Shaping a nanobody against a bacterial HIT domain protein

We begin with a nanobody of 125 residues that has no well-defined way of sitting on its target, a bacterial HIT domain-containing protein. Every structure here, and every verdict on whether a mutation helps, harms or preserves binding, is computed rather than measured.

Here is the starting nanobody: QVQLVESGGGSVQAGGSLRLSCAASGSTYSRRRMGWFRQAPGKEREGVAALDSQYGYIYYADSVKGRFTVSLDNAKNTVYLQMNSLKPEDTALYYCAARVVFITREQRLGPARYWGQGTQVTVSA

And here is the target: MDESQRLAGFRAKFRVDELLVAKTPAWSWSVRPAQATLGCGVLSLNRHAAQFSEVTAAEMADLSGLLGKLERAVQSAFGYDRINYLMLMMVDHQVHFHVIPRYAASRQFAGLEWVDPGWPAFPALTEQQHDRRTDVLALIHQELQAACTD

In silico complex, binder last:
């Protein structure tokens, strides 16, 4: 399987284009399909790379600008207490971070209560809150897109 | 962008009433989850009342429950705060806000995306 096929498979699995919030030449920030906490996202490199050490200095500088935008938007939308960035790549061998907003107290959003079950310990990354509400990803996506326009 | 314009502030004696209004512009989505905050001199800004009209969720701070009522007139794009039985401790600069975050377990409001300039409410003994 070539690098183009691996990148395409990753982007399809995480629905990167469908759930895109913001993009730079090197990185995409998209809503994470499984919402372990409210506002979970994925930051992924736009070209194929299987190891973090393959990311160039220019690509890391490009990420810096996107992080500022991401943090302001998620803060405006959901008011997180801390934000975690995890690069694990145990299954999906494409450079990406799981972006996990952390909450000391629950939030009400979209008529639902959102908790951080791991607070203040490690994030409970395998959780999927409210996965039976089929509209919730679109509502989170819309909220974050709107937060980026200020 | 959303613009929020407060009105209705002023001076009243304790026991009196005031009704604050906040005219909102911008998209319906941007004007969701509207409410009121206040800041007294030397104190942190605190959430007073807010509503998520789409889901019927309403918040009131314990200090104002039973005395204040928040409401929305969709036709006029205006949120109101009816303040009855006013006390000197209600004296503050009152801000209208939109896209308010609700923090349910602590029974408080978090940040908001859009803010008005504020209207002063002064309650004399």
């Amino acid at each position: 399987m070539d690098e183009s096929q691996r990148l395409a498979g990753f982007r399809a699995k995480f629905r990167v284009d469908e759930l895109l919030v913001a993009k730079t030449p090197a990185w995409s920030w998209s809503v994470r399909p499984a919402q372990a906490t409210l506002g979970c996202g994925v930051l992924s490199l736009n070209r194929h790379a299987a190891q973090f050490s393959e990311v160039t200095a220019a690509e890391m500088a490009d990420l810096s600008g996107l992080l500022g935008k991401l943090e302001r938007a998620v803060q405006s939308a959901f008011g997180y207490d801390r934000i975690n960035y995890l690069m694990l790549m145990m299954v999906d061998h494409q450079v990406h971070f799981h972006v996990i907003p952390r909450y000391a107290a629950s939030r009400q959003f979209a008529g639902l209560e959102w908790v951080d079950p791991g607070w203040p310990a490690f994030p409970a990354l395998t959780e999927q809150q409210h996965d039976r509400r089929t509209d919730v990803l679109a509502l989170i996506h819309q909220e974050l897109q709107a937060a980026c326009t200020d | 962008q959303v613009q929020l314009v407060e009105s209705g502030g002023g001076s009243v004696q304790a026991g009196g009433s005031l009704r604050l209004s906040c005219a909102a512009s911008g998209s319906t989505y941007s004007r969701r989850r509207m409410g009121w905050f206040r800041q007294a001199p030397g104190k942190e800004r605190e959430g007073v009342a807010a509503l998520d009209s789409q889901y019927g969720y309403i918040y009131y701070a314990d200090s104002v429950k039973g005395r204040f009522t928040v409401s929305l007139d969709n036709a006029k794009n205006t949120v109101y705060l009816q303040m009855n039985s006013l006390k000197p401790e209600d004296t503050a600069l009152y801000y209208c806000a939109a896209r308010v975050v609700f923090i349910t377990r602590e029974q408080r409001l978090g940040p908001a995306r859009y803010w008005g300039q504020g209207t002063q409410v002064t309650v004399s003994a």

Residues are numbered straight along each chain, with no antibody numbering scheme. Each round mutates the best design so far, which we call the baseline.

Round one is Tyr29Trp, in the binder's CDR1 loop. Without a reliable starting pose, we cannot say what the tyrosine touches. Introducing tryptophan is predicted to leave binding about where it is. The new ring lies against Leu139, Gln142 and Glu143 on a target helix, but this brings no clear advantage, so we keep the tyrosine.

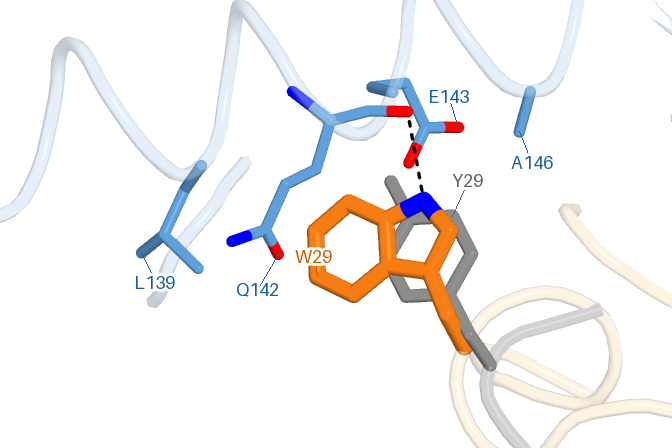
Tyr29Trp, with the old side chain in gray, the new one in orange, and target Leu139, Gln142, Glu143 and Ala146 in blue. Each close-up shows one of several predicted models, with close polar atoms joined by dashes; a bond that most other predictions lack is treated as absent in the text.

Round two takes us to CDR3 for Arg105Gly, again with no trustworthy contacts for the old residue. The computed call is far better. The glycine's backbone hydrogen-bonds to both the backbone and the side chain of target Ser106. Shedding a long side chain probably lets the loop come close enough for the main chains to pair. This becomes the baseline.

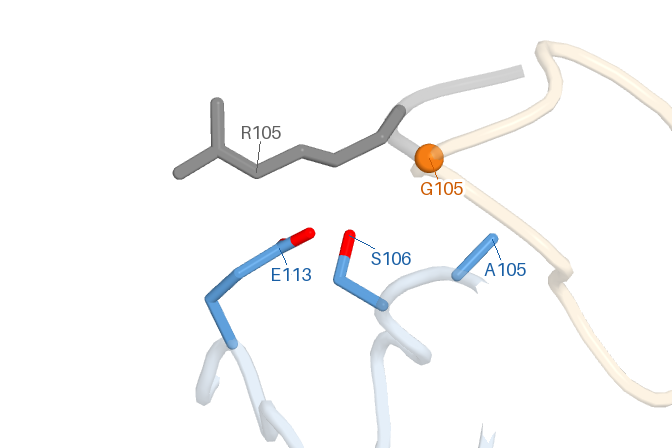
Arg105Gly beside target Ala105, Ser106 and Glu113.

Round three is Arg99Gly, also in CDR3, where the arginine forms a salt bridge with target Glu143. Compared with the baseline, this mutation produces looser predicted binding. Gly99 makes no lasting contact, and binder Tyr29 loses its hydrogen bond to the Glu143 backbone. Binder Arg32 picks up a salt bridge to that same glutamate, but it is apparently an incomplete substitute. Arg99 stays.

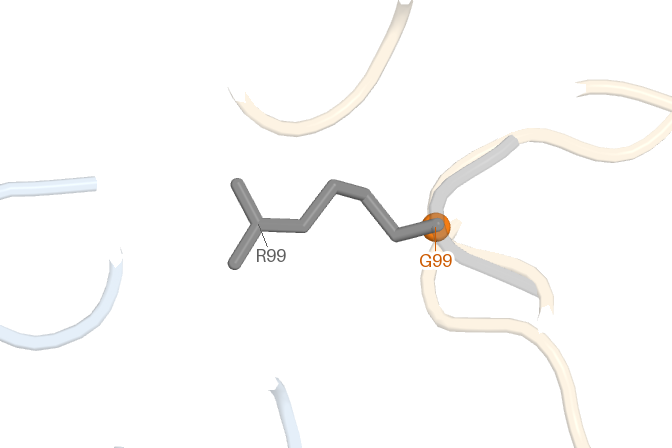
Arg99Gly, with the old binder laid onto the new pose and no target residue near enough to draw.

Round four is Thr104Ile. The threonine hydrogen-bonds to target Ser106 and Glu113 and rests against Gln108. If isoleucine is built in here, the target is expected to find the binder much the same partner. The side-chain hydrogen bonds go, but the backbone bond to Ser106 survives, and the isoleucine lies across target Ser106, Arg107, Gln108 and Glu113. Added packing may offset the lost polar contacts. The baseline stands.

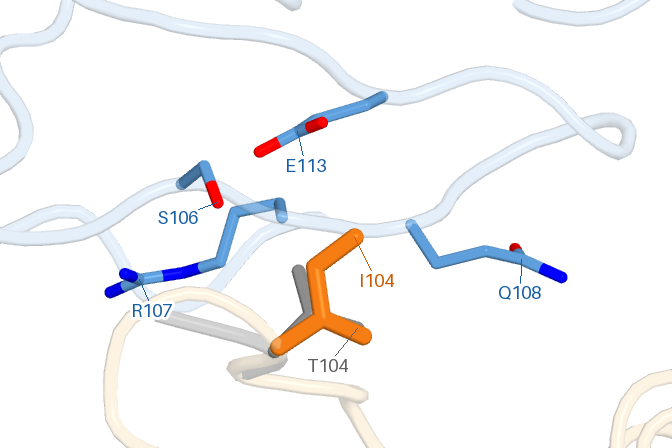
Thr104Ile among target Ser106, Arg107, Gln108 and Glu113.

In round five we have Ile103Leu, at a residue that leans on Arg107 in a target strand. Swapping in leucine is predicted to leave a far weaker binder, and the complex no longer has a dependable arrangement. These side chains are equal in size and similarly hydrophobic, so shape is the likely issue. Isoleucine branches next to the backbone, which favors an extended chain. We keep it.

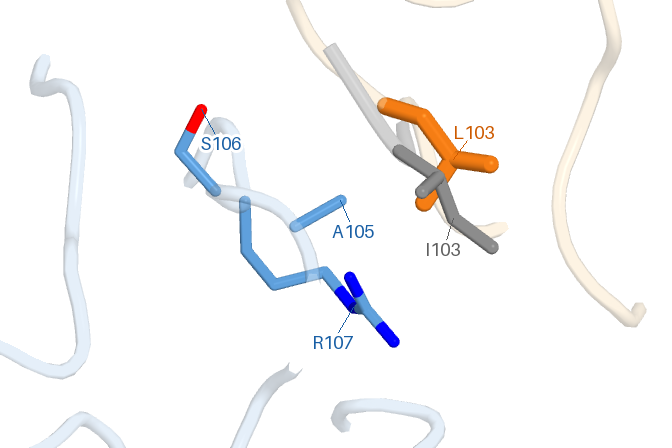
Ile103Leu near target Ala105, Ser106 and Arg107.

Round six is Val101Thr, where the valine sits against target Phe78. Introducing threonine is expected to lower binding. It still touches Phe78 and has nearly the same shape, but a hydroxyl replaces a methyl group. Burying that polar group beside an aromatic ring probably costs more than it returns, and valine remains.

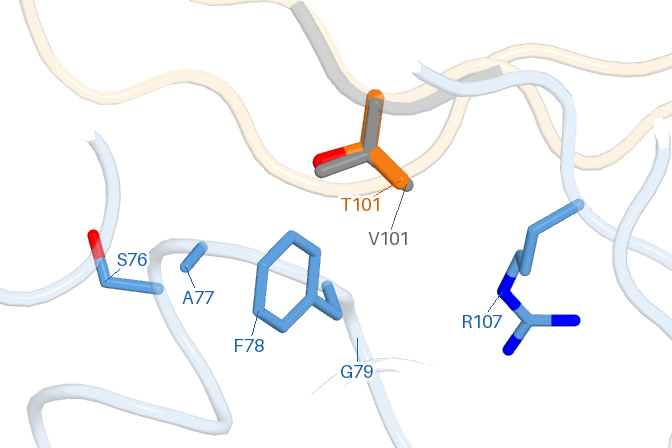
Val101Thr with target Phe78 and nearby Ser76, Ala77, Gly79 and Arg107.

Round seven, Ile103Pro, returns to the isoleucine resting on target Arg107. Here the modelled verdict is far worse, with no settled pose from which to read contacts. Proline restricts the backbone and may distort the stretch of CDR3 that pairs with the target. The baseline is unchanged.

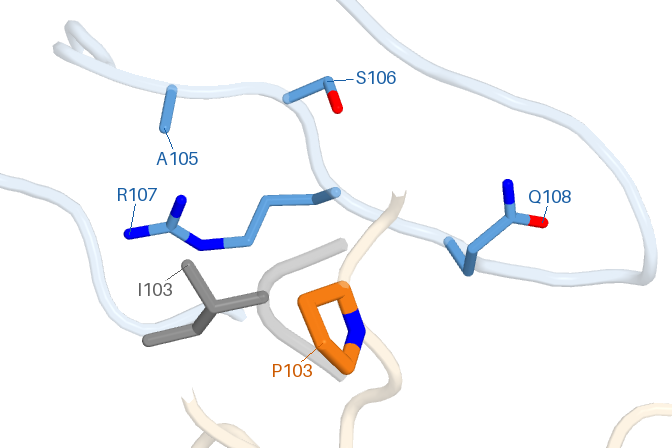
Ile103Pro alongside target Ala105 through Gln108.

Round eight is Ile103Glu, which puts a negative charge where the isoleucine meets the target's positive Arg107. Set against the baseline, it gives far looser computed binding. The pose is again uncertain, so no salt bridge can be assigned. Taken together, leucine, proline and glutamate suggest that this position depends on isoleucine's particular shape, which neither hydrophobicity nor opposite charge replaces. Ile103 stays.

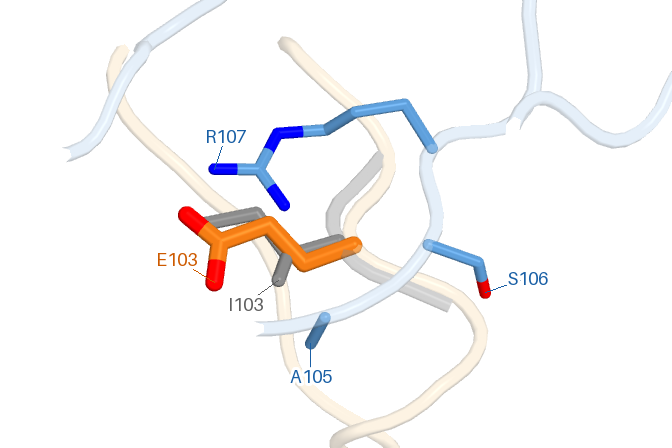
Ile103Glu near target Ala105, Ser106 and Arg107.

Round nine moves to CDR2 with Tyr55Phe. The tyrosine lies on Ala110 and Gly111 in a target loop. With phenylalanine engineered in, the target is predicted to find the binder a tighter partner. The ring keeps those contacts, and binder Arg99 now also reaches target Ala146. Perhaps the hydroxyl is awkward to bury on this patch, though the contacts alone do not establish that. Phe55 joins Gly105 in the baseline.

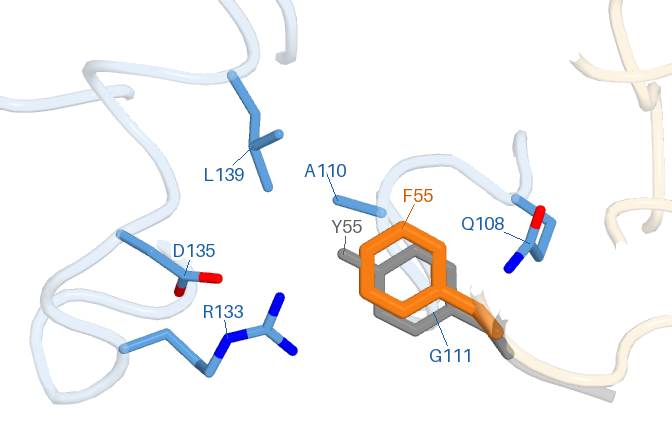
Tyr55Phe with target Ala110, Gly111 and surrounding residues including Leu139.

Round ten is Gln54Glu, next door, where the glutamine has no consistent contact with the target. Introducing glutamate leaves predicted binding essentially intact. It finds no partner either, which probably explains why the charge matters so little. Elsewhere, binder Thr104 gains a hydrogen bond to target Glu113, and binder Arg99 slips off target Ala146. We do not carry this mutation forward.

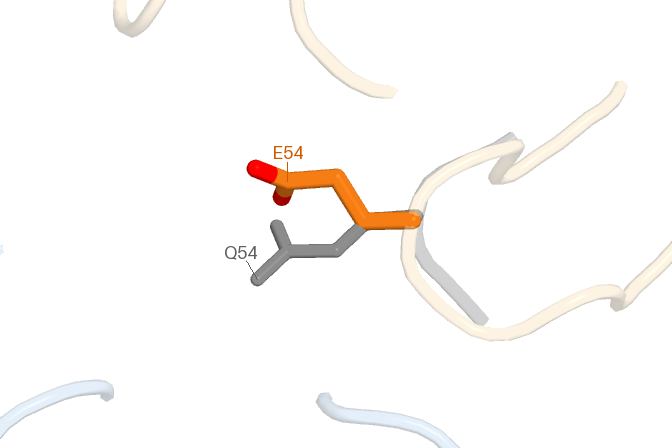
Gln54Glu, with no target residue close enough to show.

Round eleven combines Phe102Leu and Thr104Arg. The phenylalanine packs against target Gln108 and pairs with its backbone, while the threonine touches Gln108 and hydrogen-bonds to target Ser106. The computed call is no real difference. Leu102 does what the phenylalanine does. Arg104 keeps the backbone bond to Ser106 and trades threonine's other hydrogen bonds for one to Gln108 and a salt bridge with target Glu113. Binder Val101 also reaches target Gly79, while binder Arg99 leaves target Ala146. Preserved backbone pairing may explain the tolerance, although opposing effects could cancel. Neither mutation is kept.

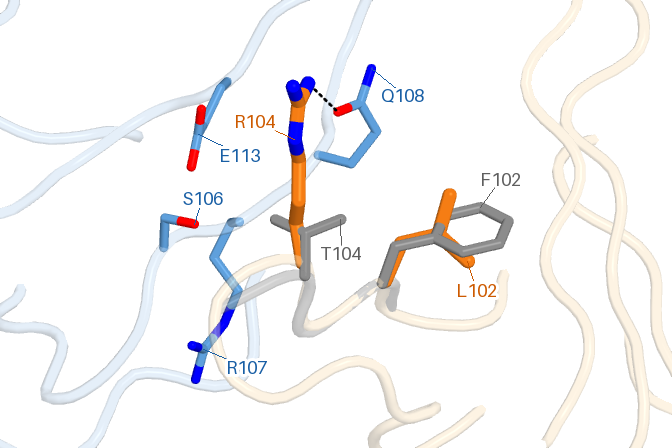
Phe102Leu and Thr104Arg against target Ser106, Arg107, Gln108 and Glu113.

Round twelve is Tyr29Ser. In this baseline, the tyrosine covers Gln142, Glu143 and Ala146 on the target helix and hydrogen-bonds to Glu143. Swapping in serine is expected to leave an about equally good binder. Yet serine holds no stable contact, and binder Arg99 loses touch with target Ala146. The contacts do not explain why so much can go at so little cost. The baseline stays as it is.

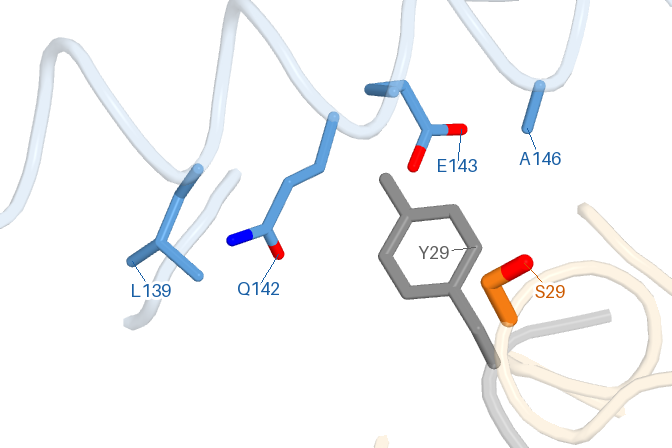
Tyr29Ser facing target Leu139, Gln142, Glu143 and Ala146.

Round thirteen pairs Tyr29Leu with Thr104Ser, changing the tyrosine on that helix and the threonine at target Ser106 and Gln108. Compared with the baseline, the pair produces tighter predicted binding. Leu29 rests on target Gln142 and Ala146, giving up the bonds to Glu143, and binder Arg99 comes away from Ala146. Ser104 keeps the hydrogen bonds to Ser106 and adds one to the backbone of Gln108. Leucine may suit the helix surface, or the smaller serine may place its hydroxyl more freely, but neither is tested alone. Both enter the baseline.

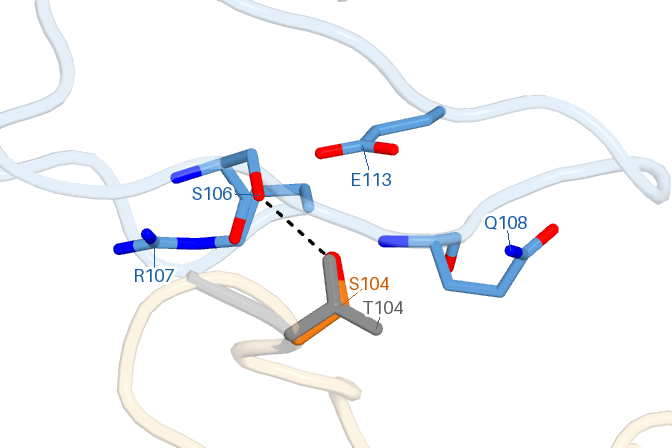
Thr104Ser, one of this round's mutations, with target Ser106, Arg107, Gln108 and Glu113.

Round fourteen is Glu106Asp in the binder, whose glutamate touches target Ala105. If aspartate is engineered in, the target is predicted to find an essentially unchanged partner. The shorter residue still meets Ala105, and binder Pro111 gains contact with target Gly79. The extra length seems unimportant here, and we stay with glutamate.

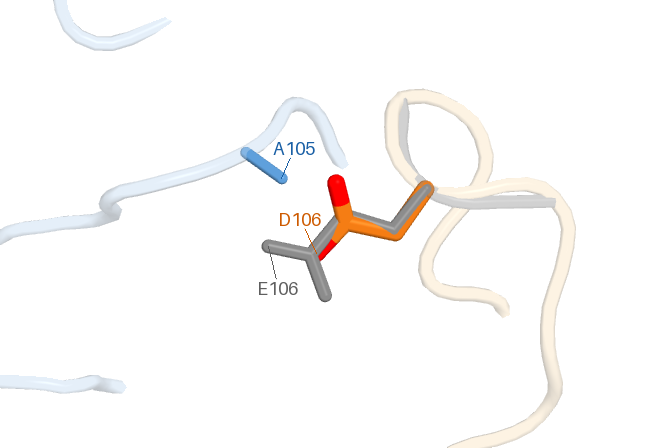
Binder mutation Glu106Asp next to target Ala105.

Round fifteen is Tyr57Gly, in CDR2, where the tyrosine presses on target Gln108. Swapping in glycine is modelled to leave a weaker binder. Gly57 only grazes Gln108, so the likely cost is lost packing, perhaps along with a floppier loop. Tyr57 is retained.

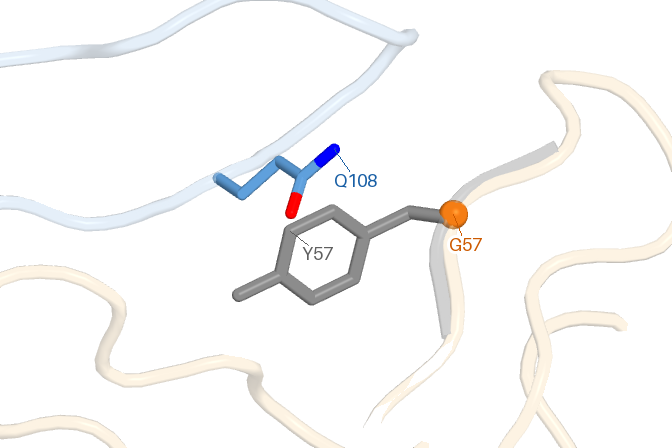
Tyr57Gly beside target Gln108.

Round sixteen is Gln107Glu in the binder's CDR3, at a residue with no persistent hold on the target. Introducing it is predicted to preserve binding. The glutamate likewise stays unengaged, which probably accounts for the result, although binder Tyr114 now touches target Asp150. The baseline does not change.

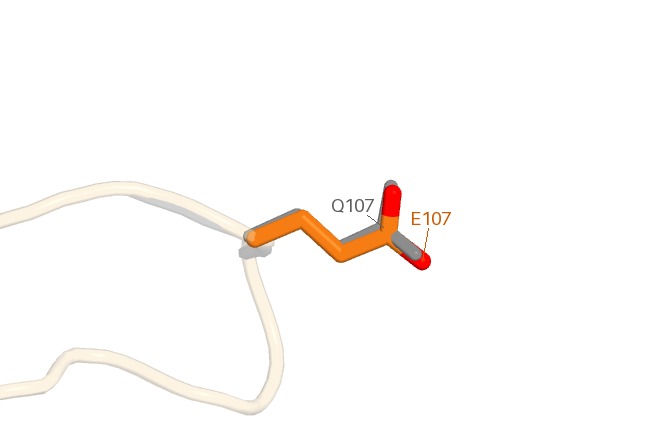
Binder mutation Gln107Glu, with no target residue within drawing distance.

Round seventeen combines Ser104Thr and Gly105Arg. Both old residues hydrogen-bond to target Ser106, and the serine also bonds to the backbone of target Gln108. The computed call is far worse. Thr104 still pairs with Ser106 but loses the bond to Gln108. Arg105 gains a salt bridge with target Glu113, yet now merely rests against Ser106, its backbone hydrogen bonds gone. Since threonine serves well in earlier baselines, and round two isolates position 105, the arginine is the likelier main cause. Neither mutation is kept.

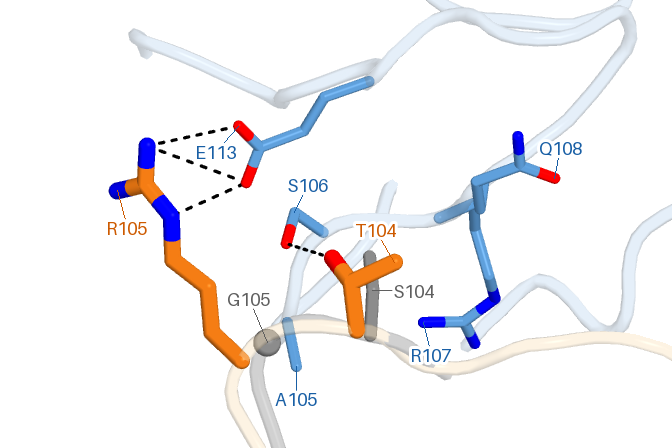
Ser104Thr and Gly105Arg with target Ala105 through Gln108 and Glu113.

The best design is therefore the one from round thirteen. It carries Tyr29Leu, Tyr55Phe, Thr104Ser and Arg105Gly, has a confidently modelled interface, and is predicted to bind far better than the start.

Its sequence is: QVQLVESGGGSVQAGGSLRLSCAASGSTLSRRRMGWFRQAPGKEREGVAALDSQFGYIYYADSVKGRFTVSLDNAKNTVYLQMNSLKPEDTALYYCAARVVFISGEQRLGPARYWGQGTQVTVSA

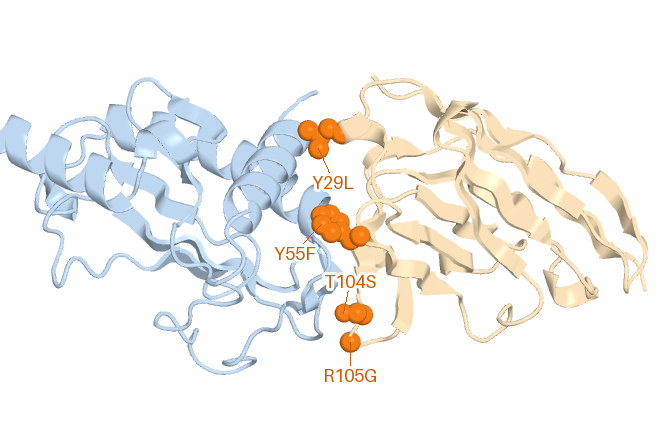
The whole final complex, with the target in pale blue, the binder in pale orange, and side chains that differ from the start as orange spheres.

So what does this target want? The predictions favor a CDR3 that runs backbone to backbone along target Ser106 to Gln108, using binder positions 102, 104 and 105. That goes with glycine at 105, isoleucine at 103 against target Arg107, and nonpolar valine at 101 against target Phe78. Position 104 accepts varied side chains, all of which keep its backbone bond.

Around that core, the predictions favor binder Arg99 bridging to target Glu143, as binder Arg33 also does in the final model. They favor phenylalanine at 55 on target Ala110, Gly111 and Leu139, and a substantial side chain such as tyrosine at 57 on target Gln108. Leucine at 29 and serine at 104 are favored as a pair, while the acidic replacements at binder positions 54, 106 and 107 offer little. What they argue against is crowding position 105, even for a salt bridge, reshaping position 103, making 101 polar, or stripping the side chains from 57 and 99.